Substitutions in a minibinder directed at ribosomal protein bL21

The target is large ribosomal subunit protein bL21.

Target sequence: MFAVIRTGGKQYRVSPDTVLKVEKLDAEAGATVTFTDVLAVGGESGTTIGAPLVAGATVTATVIAQDRLDTVIIFKKRRRQNSRRKNGHRQPVTVLRIAAINAA

Starting binder sequence: GSPEEEAEEVMLRYMDRIYNMFMRGEITPEEYREFMMEGMRRAEGVEDREEMEREMRRLMAWVREEIRRRQ

This is the structural model for those sequences.
Amino acid sequence: MFAVIRTGGKQYRVSPDTVLKVEKLDAEAGATVTFTDVLAVGGESGTTIGAPLVAGATVTATVIAQDRLDTVIIFKKRRRQNSRRKNGHRQPVTVLRIAAINAA
Amino acid sequence: GSPEEEAEEVMLRYMDRIYNMFMRGEITPEEYREFMMEGMRRAEGVEDREEMEREMRRLMAWVREEIRRRQ
Repeated sequence: MFAVIRTGGKQYRVSPDTVLKVEKLDAEAGATVTFTDVLAVGGESGTTIGAPLVAGATVTATVIAQDRLDTVIIFKKRRRQNSRRKNGHRQPVTVLRIAAINAA
Repeated sequence: GSPEEEAEEVMLRYMDRIYNMFMRGEITPEEYREFMMEGMRRAEGVEDREEMEREMRRLMAWVREEIRRRQ
């Protein structure tokens, strides 16, 4: 069984026990979060696609950690650069483990 | 990531494009479901990133032609 969720402007294909990093959520490690922005749910009985959300479907996850990712630096040809270029931007993320997919 | 995870990212980018087309009002709910389902069908069993990129490019071209035909 899998689901596609949208959070932080991105989509993720998940199954139970999937570990993923998403845009920061305001929750503590150990907390349970519930995603209602479920775009699709699939299993042996077939796949349901929302328009855009699958009504009544949820995905639950446990917060593992609040962390940061290194920012991808897009190199472009420029005459000037920022004076503190080596000060990377560390994007805050929440690390989750998917607990359950509830297909309504 | 693994090769399967890399290919999956390509498919998810296709889904993001279809989602945004729907949210901009460019396609109907029925077209949205059709294009999403076709993306999942075409992605099934594809484990290679470059192969998935070719499949998703062909599919997006088909989607754009279908939109044009239906107008």

Every structure and effect described here comes from a model that predicts and rates the interface, not from measurement.

The first step, L12F, replaces a leucine in the binder's first helix that lies against target Q11 and Y12. The variant ranks far worse than the starting design, which remains the reference. F12 also reaches target R13, but binder D16 loses its hold on target Q11, suggesting that the larger ring disturbs the neighboring polar contacts.

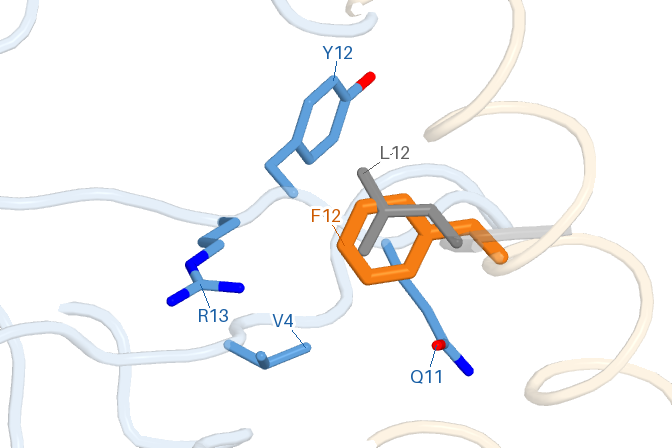
L12F beside target Q11, Y12 and R13, with the old side chain in gray, the new one in orange and target residues in blue. Here and below, any dashes link polar atoms that lie close in one sampled model; the text counts only contacts that most of the models share.

M15Y changes a methionine that rests on target V4. Predicted affinity decreases. Y15 only grazes target V4 and Q11, and although binder Y19 gains a hydrogen bond to target R6, binder D16 loses both R6 and Q11. The rigid ring probably fits poorly beside this valine.

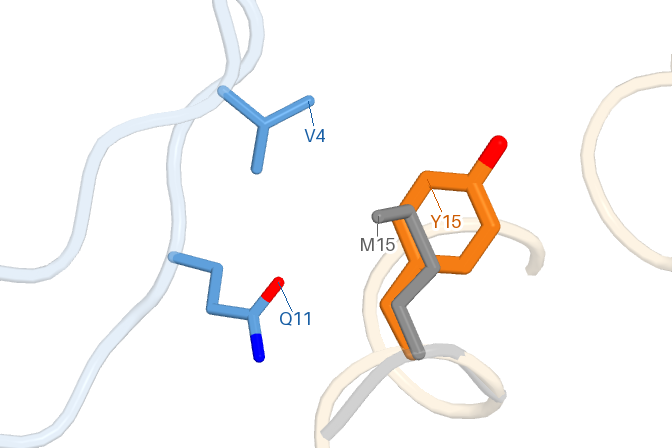
M15Y with target V4 and Q11.

R33D, in the second helix, replaces an arginine that leans on target I49. This design is much less likely to bind, by the model, which cannot place it reliably. A short, charged aspartate is plausibly a poor cover for isoleucine.

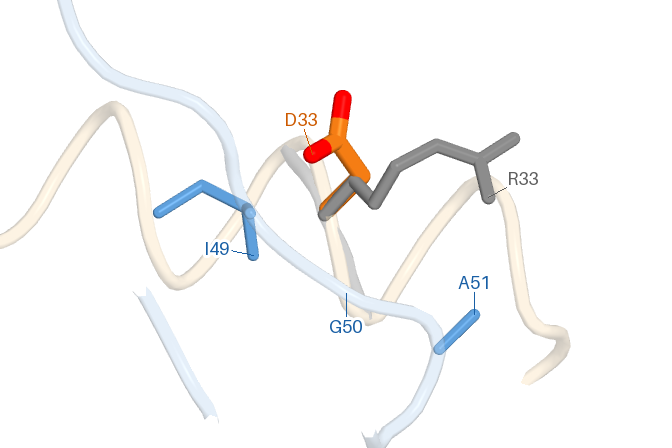
R33D overlaid on the reference pose, near target I49, G50 and A51.

Binder Y19 spans target R6, L39 and P52. Y19L is computed to be strongly unfavorable, and its pose is uncertain. Leucine likely lacks the reach and flat surface needed to cover all three residues.

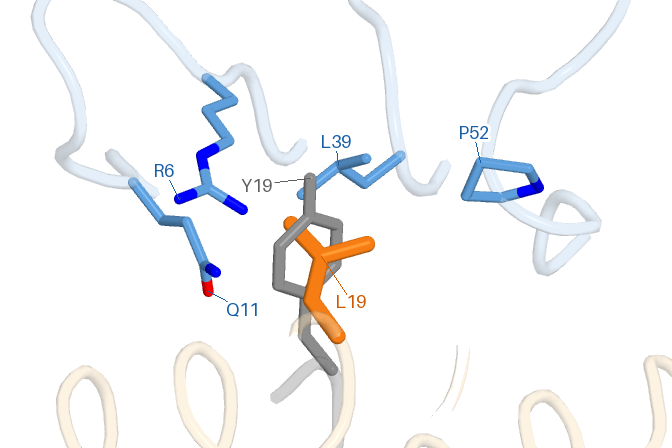
Y19L with target R6, Q11, L39 and P52.

D16L/R33V alters an aspartate that forms a salt bridge with target R6 and a hydrogen bond with Q11, along with the arginine on target I49. Predicted affinity falls sharply, and no dependable pose emerges. Leucine can make neither polar bond, but the effects of the two substitutions cannot be separated here.

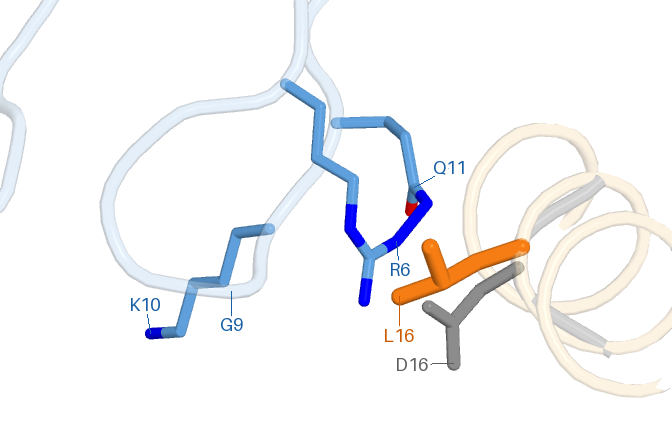
D16L overlaid on the reference pose, near target R6, G9 and Q11.

The next step applies R33V alone to the arginine on target I49. It ranks far worse, so this substitution is enough for a large loss. V33 still meets I49, but binder Y32 no longer does. A short, branched side chain may support the local packing poorly.

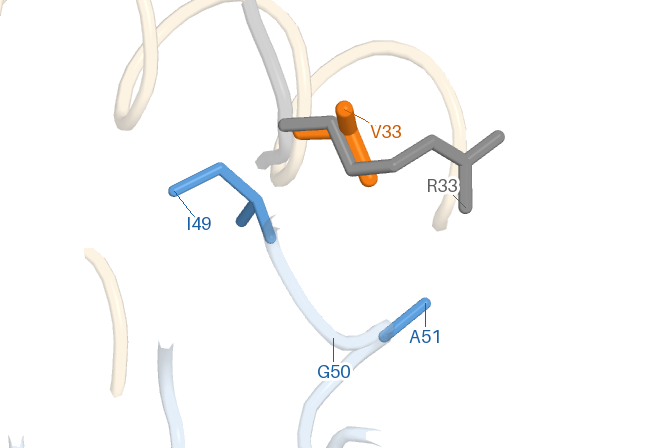
R33V with target I49, G50 and A51.

E8P/L12I replaces the glutamate salt-bridged to target R13 and the leucine on target Q11 and Y12. The pair is predicted to diminish binding greatly. P8 has no stable partner, I12 keeps only Q11, and binder D16 lets go of Q11. Loss of the charge pair, helix distortion by proline and the altered shape at position 12 could all contribute.

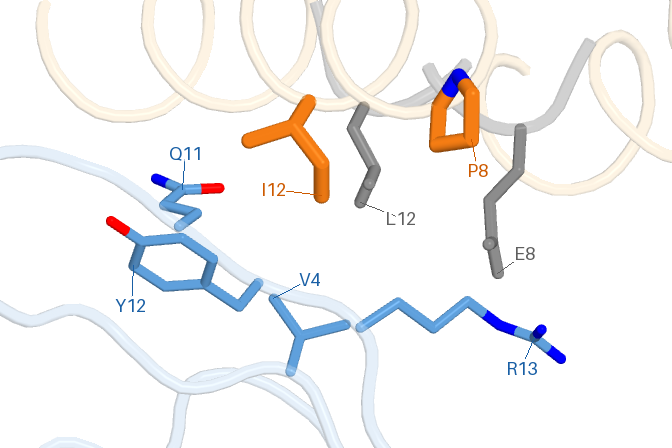
E8P/L12I with target Q11, Y12 and R13.

Binder M11 only brushes target R13. With M11K, the design is less likely to bind, by the model. The lysine puts a positive charge near that arginine, and binder M15 loses target V4. Charge repulsion is a likely cause.

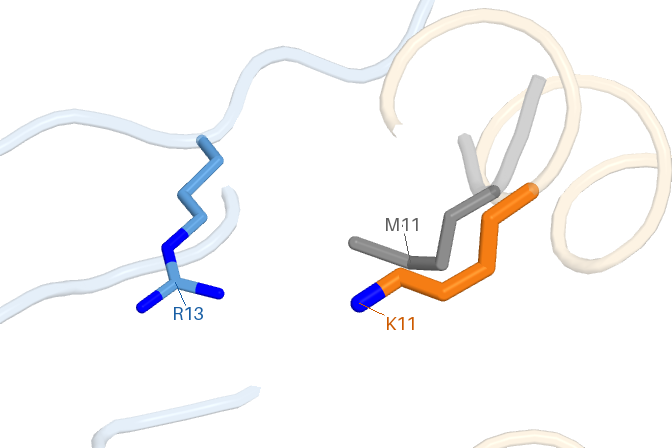
M11K with target R13.

D16N/Y19Q changes the aspartate bonded to target R6 and Q11 and the tyrosine over target R6, L39 and P52. The result ranks far worse and has no trustworthy pose. A negative charge and an aromatic surface disappear together, and either could matter.

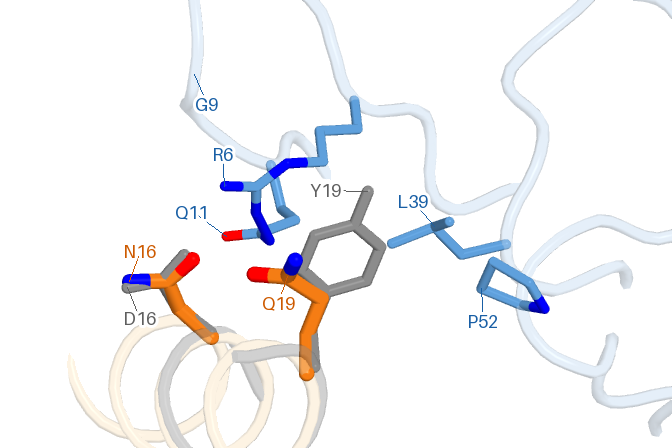
D16N/Y19Q overlaid on the reference pose, near target R6, Q11, L39 and P52.

M15L substitutes the methionine resting on target V4. It is predicted to boost binding and becomes the reference. L15 makes only light contact with V4, so the contacts do not explain the gain. Leucine may offer a less mobile hydrophobic side chain without the bulk of tyrosine.

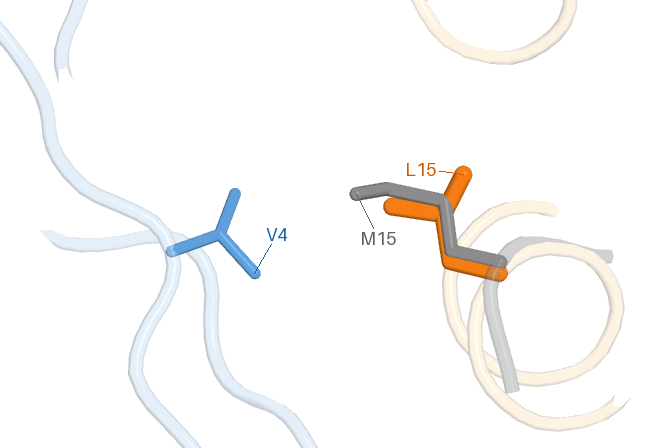
M15L with target V4.

E8K reverses the charge of the glutamate next to target R13. Predicted affinity drops steeply. K8 finds no lasting contact with the target, consistent with a positive side chain being unwelcome near R13.

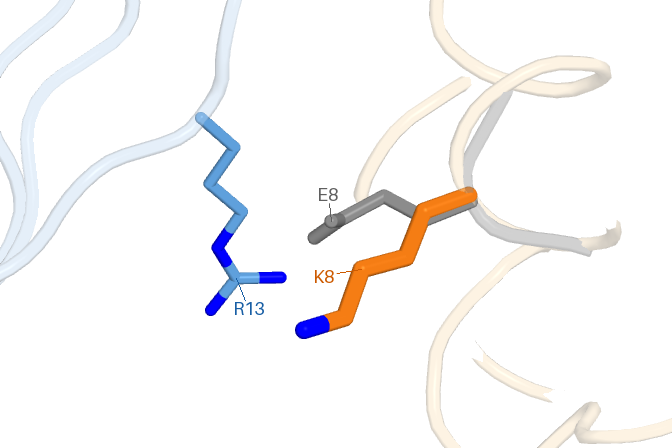
E8K with target R13.

N20Q/R33Q replaces an asparagine that skims target R6 and the arginine that, in the current reference, lies on target I49 and hydrogen-bonds to its backbone. The pair is computed to be favorable and is carried forward. Q20 still only skims R6, and Q33 keeps both interactions with I49. Glutamine seems long enough to stand in for arginine, unlike aspartate or valine, but neither substitution can be credited alone.

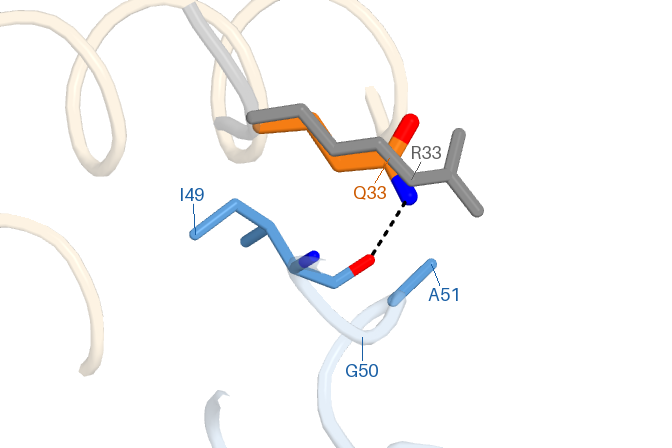
R33Q with target I49, G50 and A51.

L12K puts lysine in place of the leucine on target Q11 and Y12. The model rates this design much less likely to bind. K12 sits loosely by target Q11, Y12 and R13, and binder Y32 loses a hydrogen bond to the backbone of target P52. Binder M11 and M40 pick up target R13 and F2, respectively, which apparently cannot offset poorer packing and a positive charge near R13.

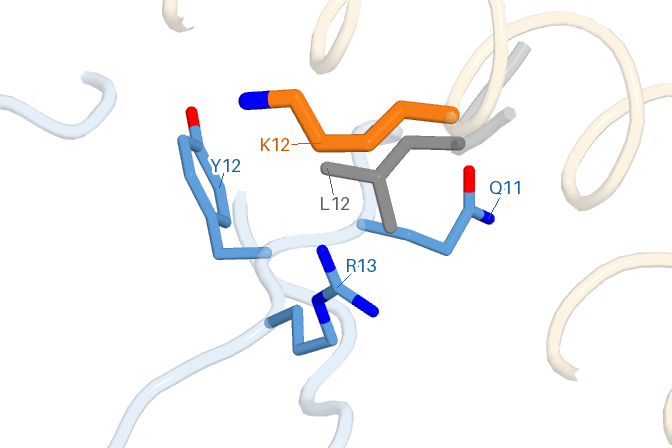
L12K with target Q11, Y12 and R13.

L12R/F22W changes the same leucine and a phenylalanine that covers target A51 and P52. The variant ranks far worse. R12 retains Q11 and Y12, W22 keeps only P52, and binder M11 and M40 again gain target R13 and F2. The added charge or the larger ring could be responsible.

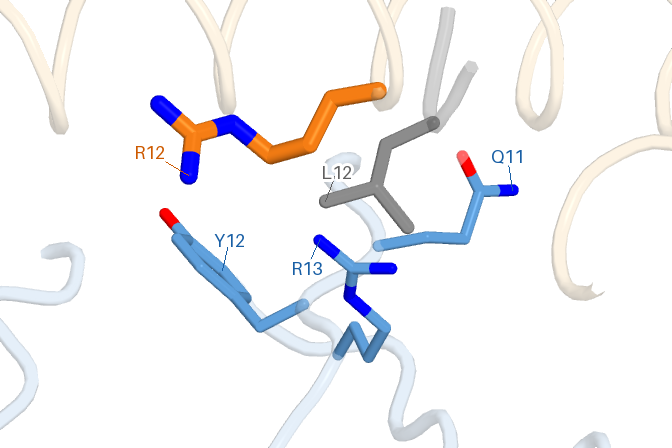
L12R with target Q11, Y12 and R13.

Binder M40 lies against target A40 and I49. M40Y is computed to be highly unfavorable. Y40 keeps both and adds target V4, but binder D16, F22 and Y32 lose packing against target Q11, A51 and G50, respectively. The ring may act as a wedge that loosens both helices from the target.

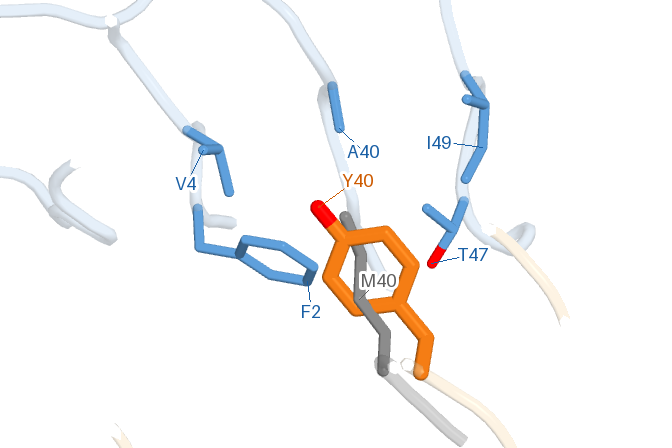
M40Y with target V4, A40 and I49.

Q33S/M37W replaces the glutamine bonded to the backbone of target I49 and a methionine touching target T47 and I49. A large decrease in predicted affinity follows. S33 loses the hydrogen bond and scarcely reaches I49, while W37 keeps I49 but not T47. Serine may be too short and tryptophan too bulky, though their shares are unknown.

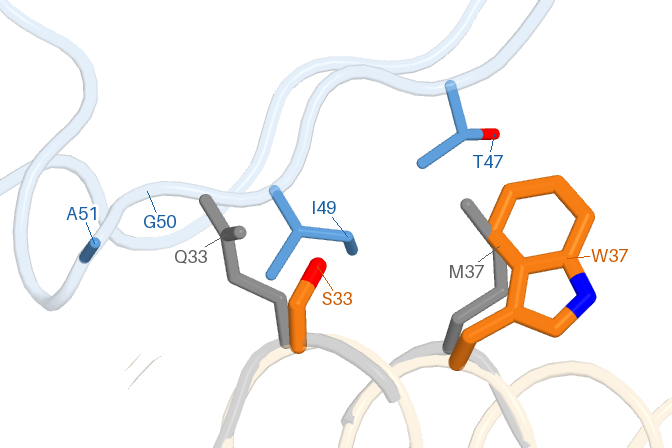
Q33S/M37W with target T47, I49 and G50.

M11D/Y19T alters the methionine that brushes target R13 and the tyrosine across target R6, L39 and P52. It is predicted to diminish binding severely, and the model settles on no reliable pose. Losing the ring could suffice, as it does in Y19L, so little can be concluded about D11.

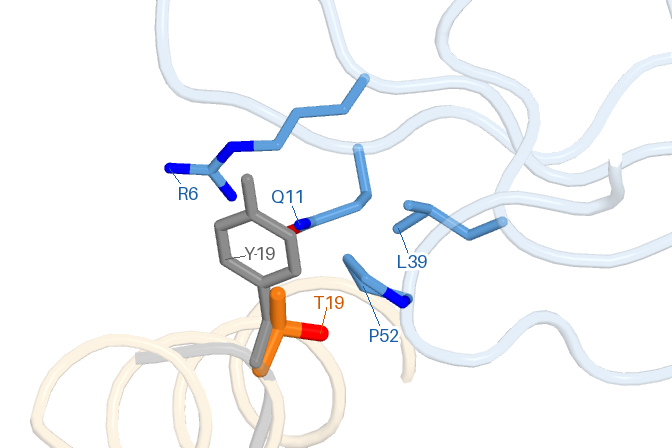
Y19T overlaid on the reference pose, near target R6, L39 and P52.

E8K/F22A changes the glutamate, which in this reference rests on target R13 without a salt bridge, and the phenylalanine on target A51 and P52. The design ranks worse. Neither new residue holds a contact, and binder Y32, M37 and M40 lose interactions with target P52, T47 and A40, respectively. The contacts do not explain why the loss is milder than for E8K alone, which was compared with an earlier reference.

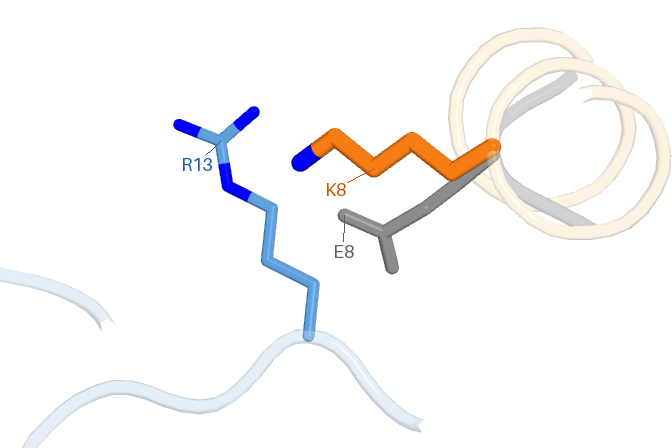
E8K with target R13.

D16E lengthens the aspartate that forms a salt bridge with target R6 and touches Q11. Predicted affinity increases, and the substitution is kept. E16 preserves the salt bridge and hydrogen-bonds to Q11. The backbone of binder L15 also bonds to Q11 and binder M40 gains target F2, while binder Y32 loses its hydrogen bond to target P52. The extra methylene probably lets the carboxylate serve R6 and Q11 together more easily.

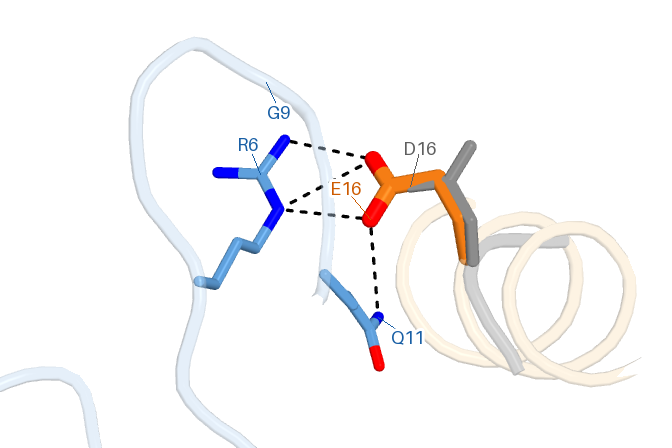
D16E with target R6, G9 and Q11.

The best design carries M15L/D16E/N20Q/R33Q. It ranks far better than the starting design, and its interface is predicted with confidence.

Final binder sequence: GSPEEEAEEVMLRYLERIYQMFMRGEITPEEYQEFMMEGMRRAEGVEDREEMEREMRRLMAWVREEIRRRQ

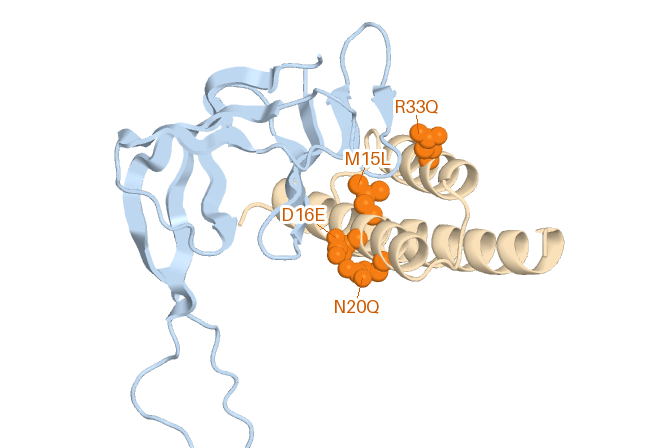
The final complex, with the target in pale blue, the binder in pale orange and side chains that differ from the start as orange spheres.

Along the target strand bearing Q11, Y12 and R13, the predictions favor binder E8 beside R13 and L12 against Q11 and Y12, followed by leucine at 15 near target V4 and glutamate at 16 to engage target R6 and Q11. Binder Y19 appears central, bridging target R6, L39 and P52, and every variant lacking it loses a reliable pose.

Around target I49 to P52, the favored design uses the rings of binder F22 and Y32 to cover A51 and P52, and the flexible binder residues M36, M37 and M40 to surround I49. Binder position 33 seems to need a long side chain that can lie on I49 and hydrogen-bond to its backbone, as glutamine does. Support for F22 and M37 comes only from paired substitutions, and for Y32 and M36 only from modelled contacts. The predictions argue against positive charge near target R13 at binder positions 8, 11 and 12, aromatic rings at 12, 15 and 40, and short side chains at 33.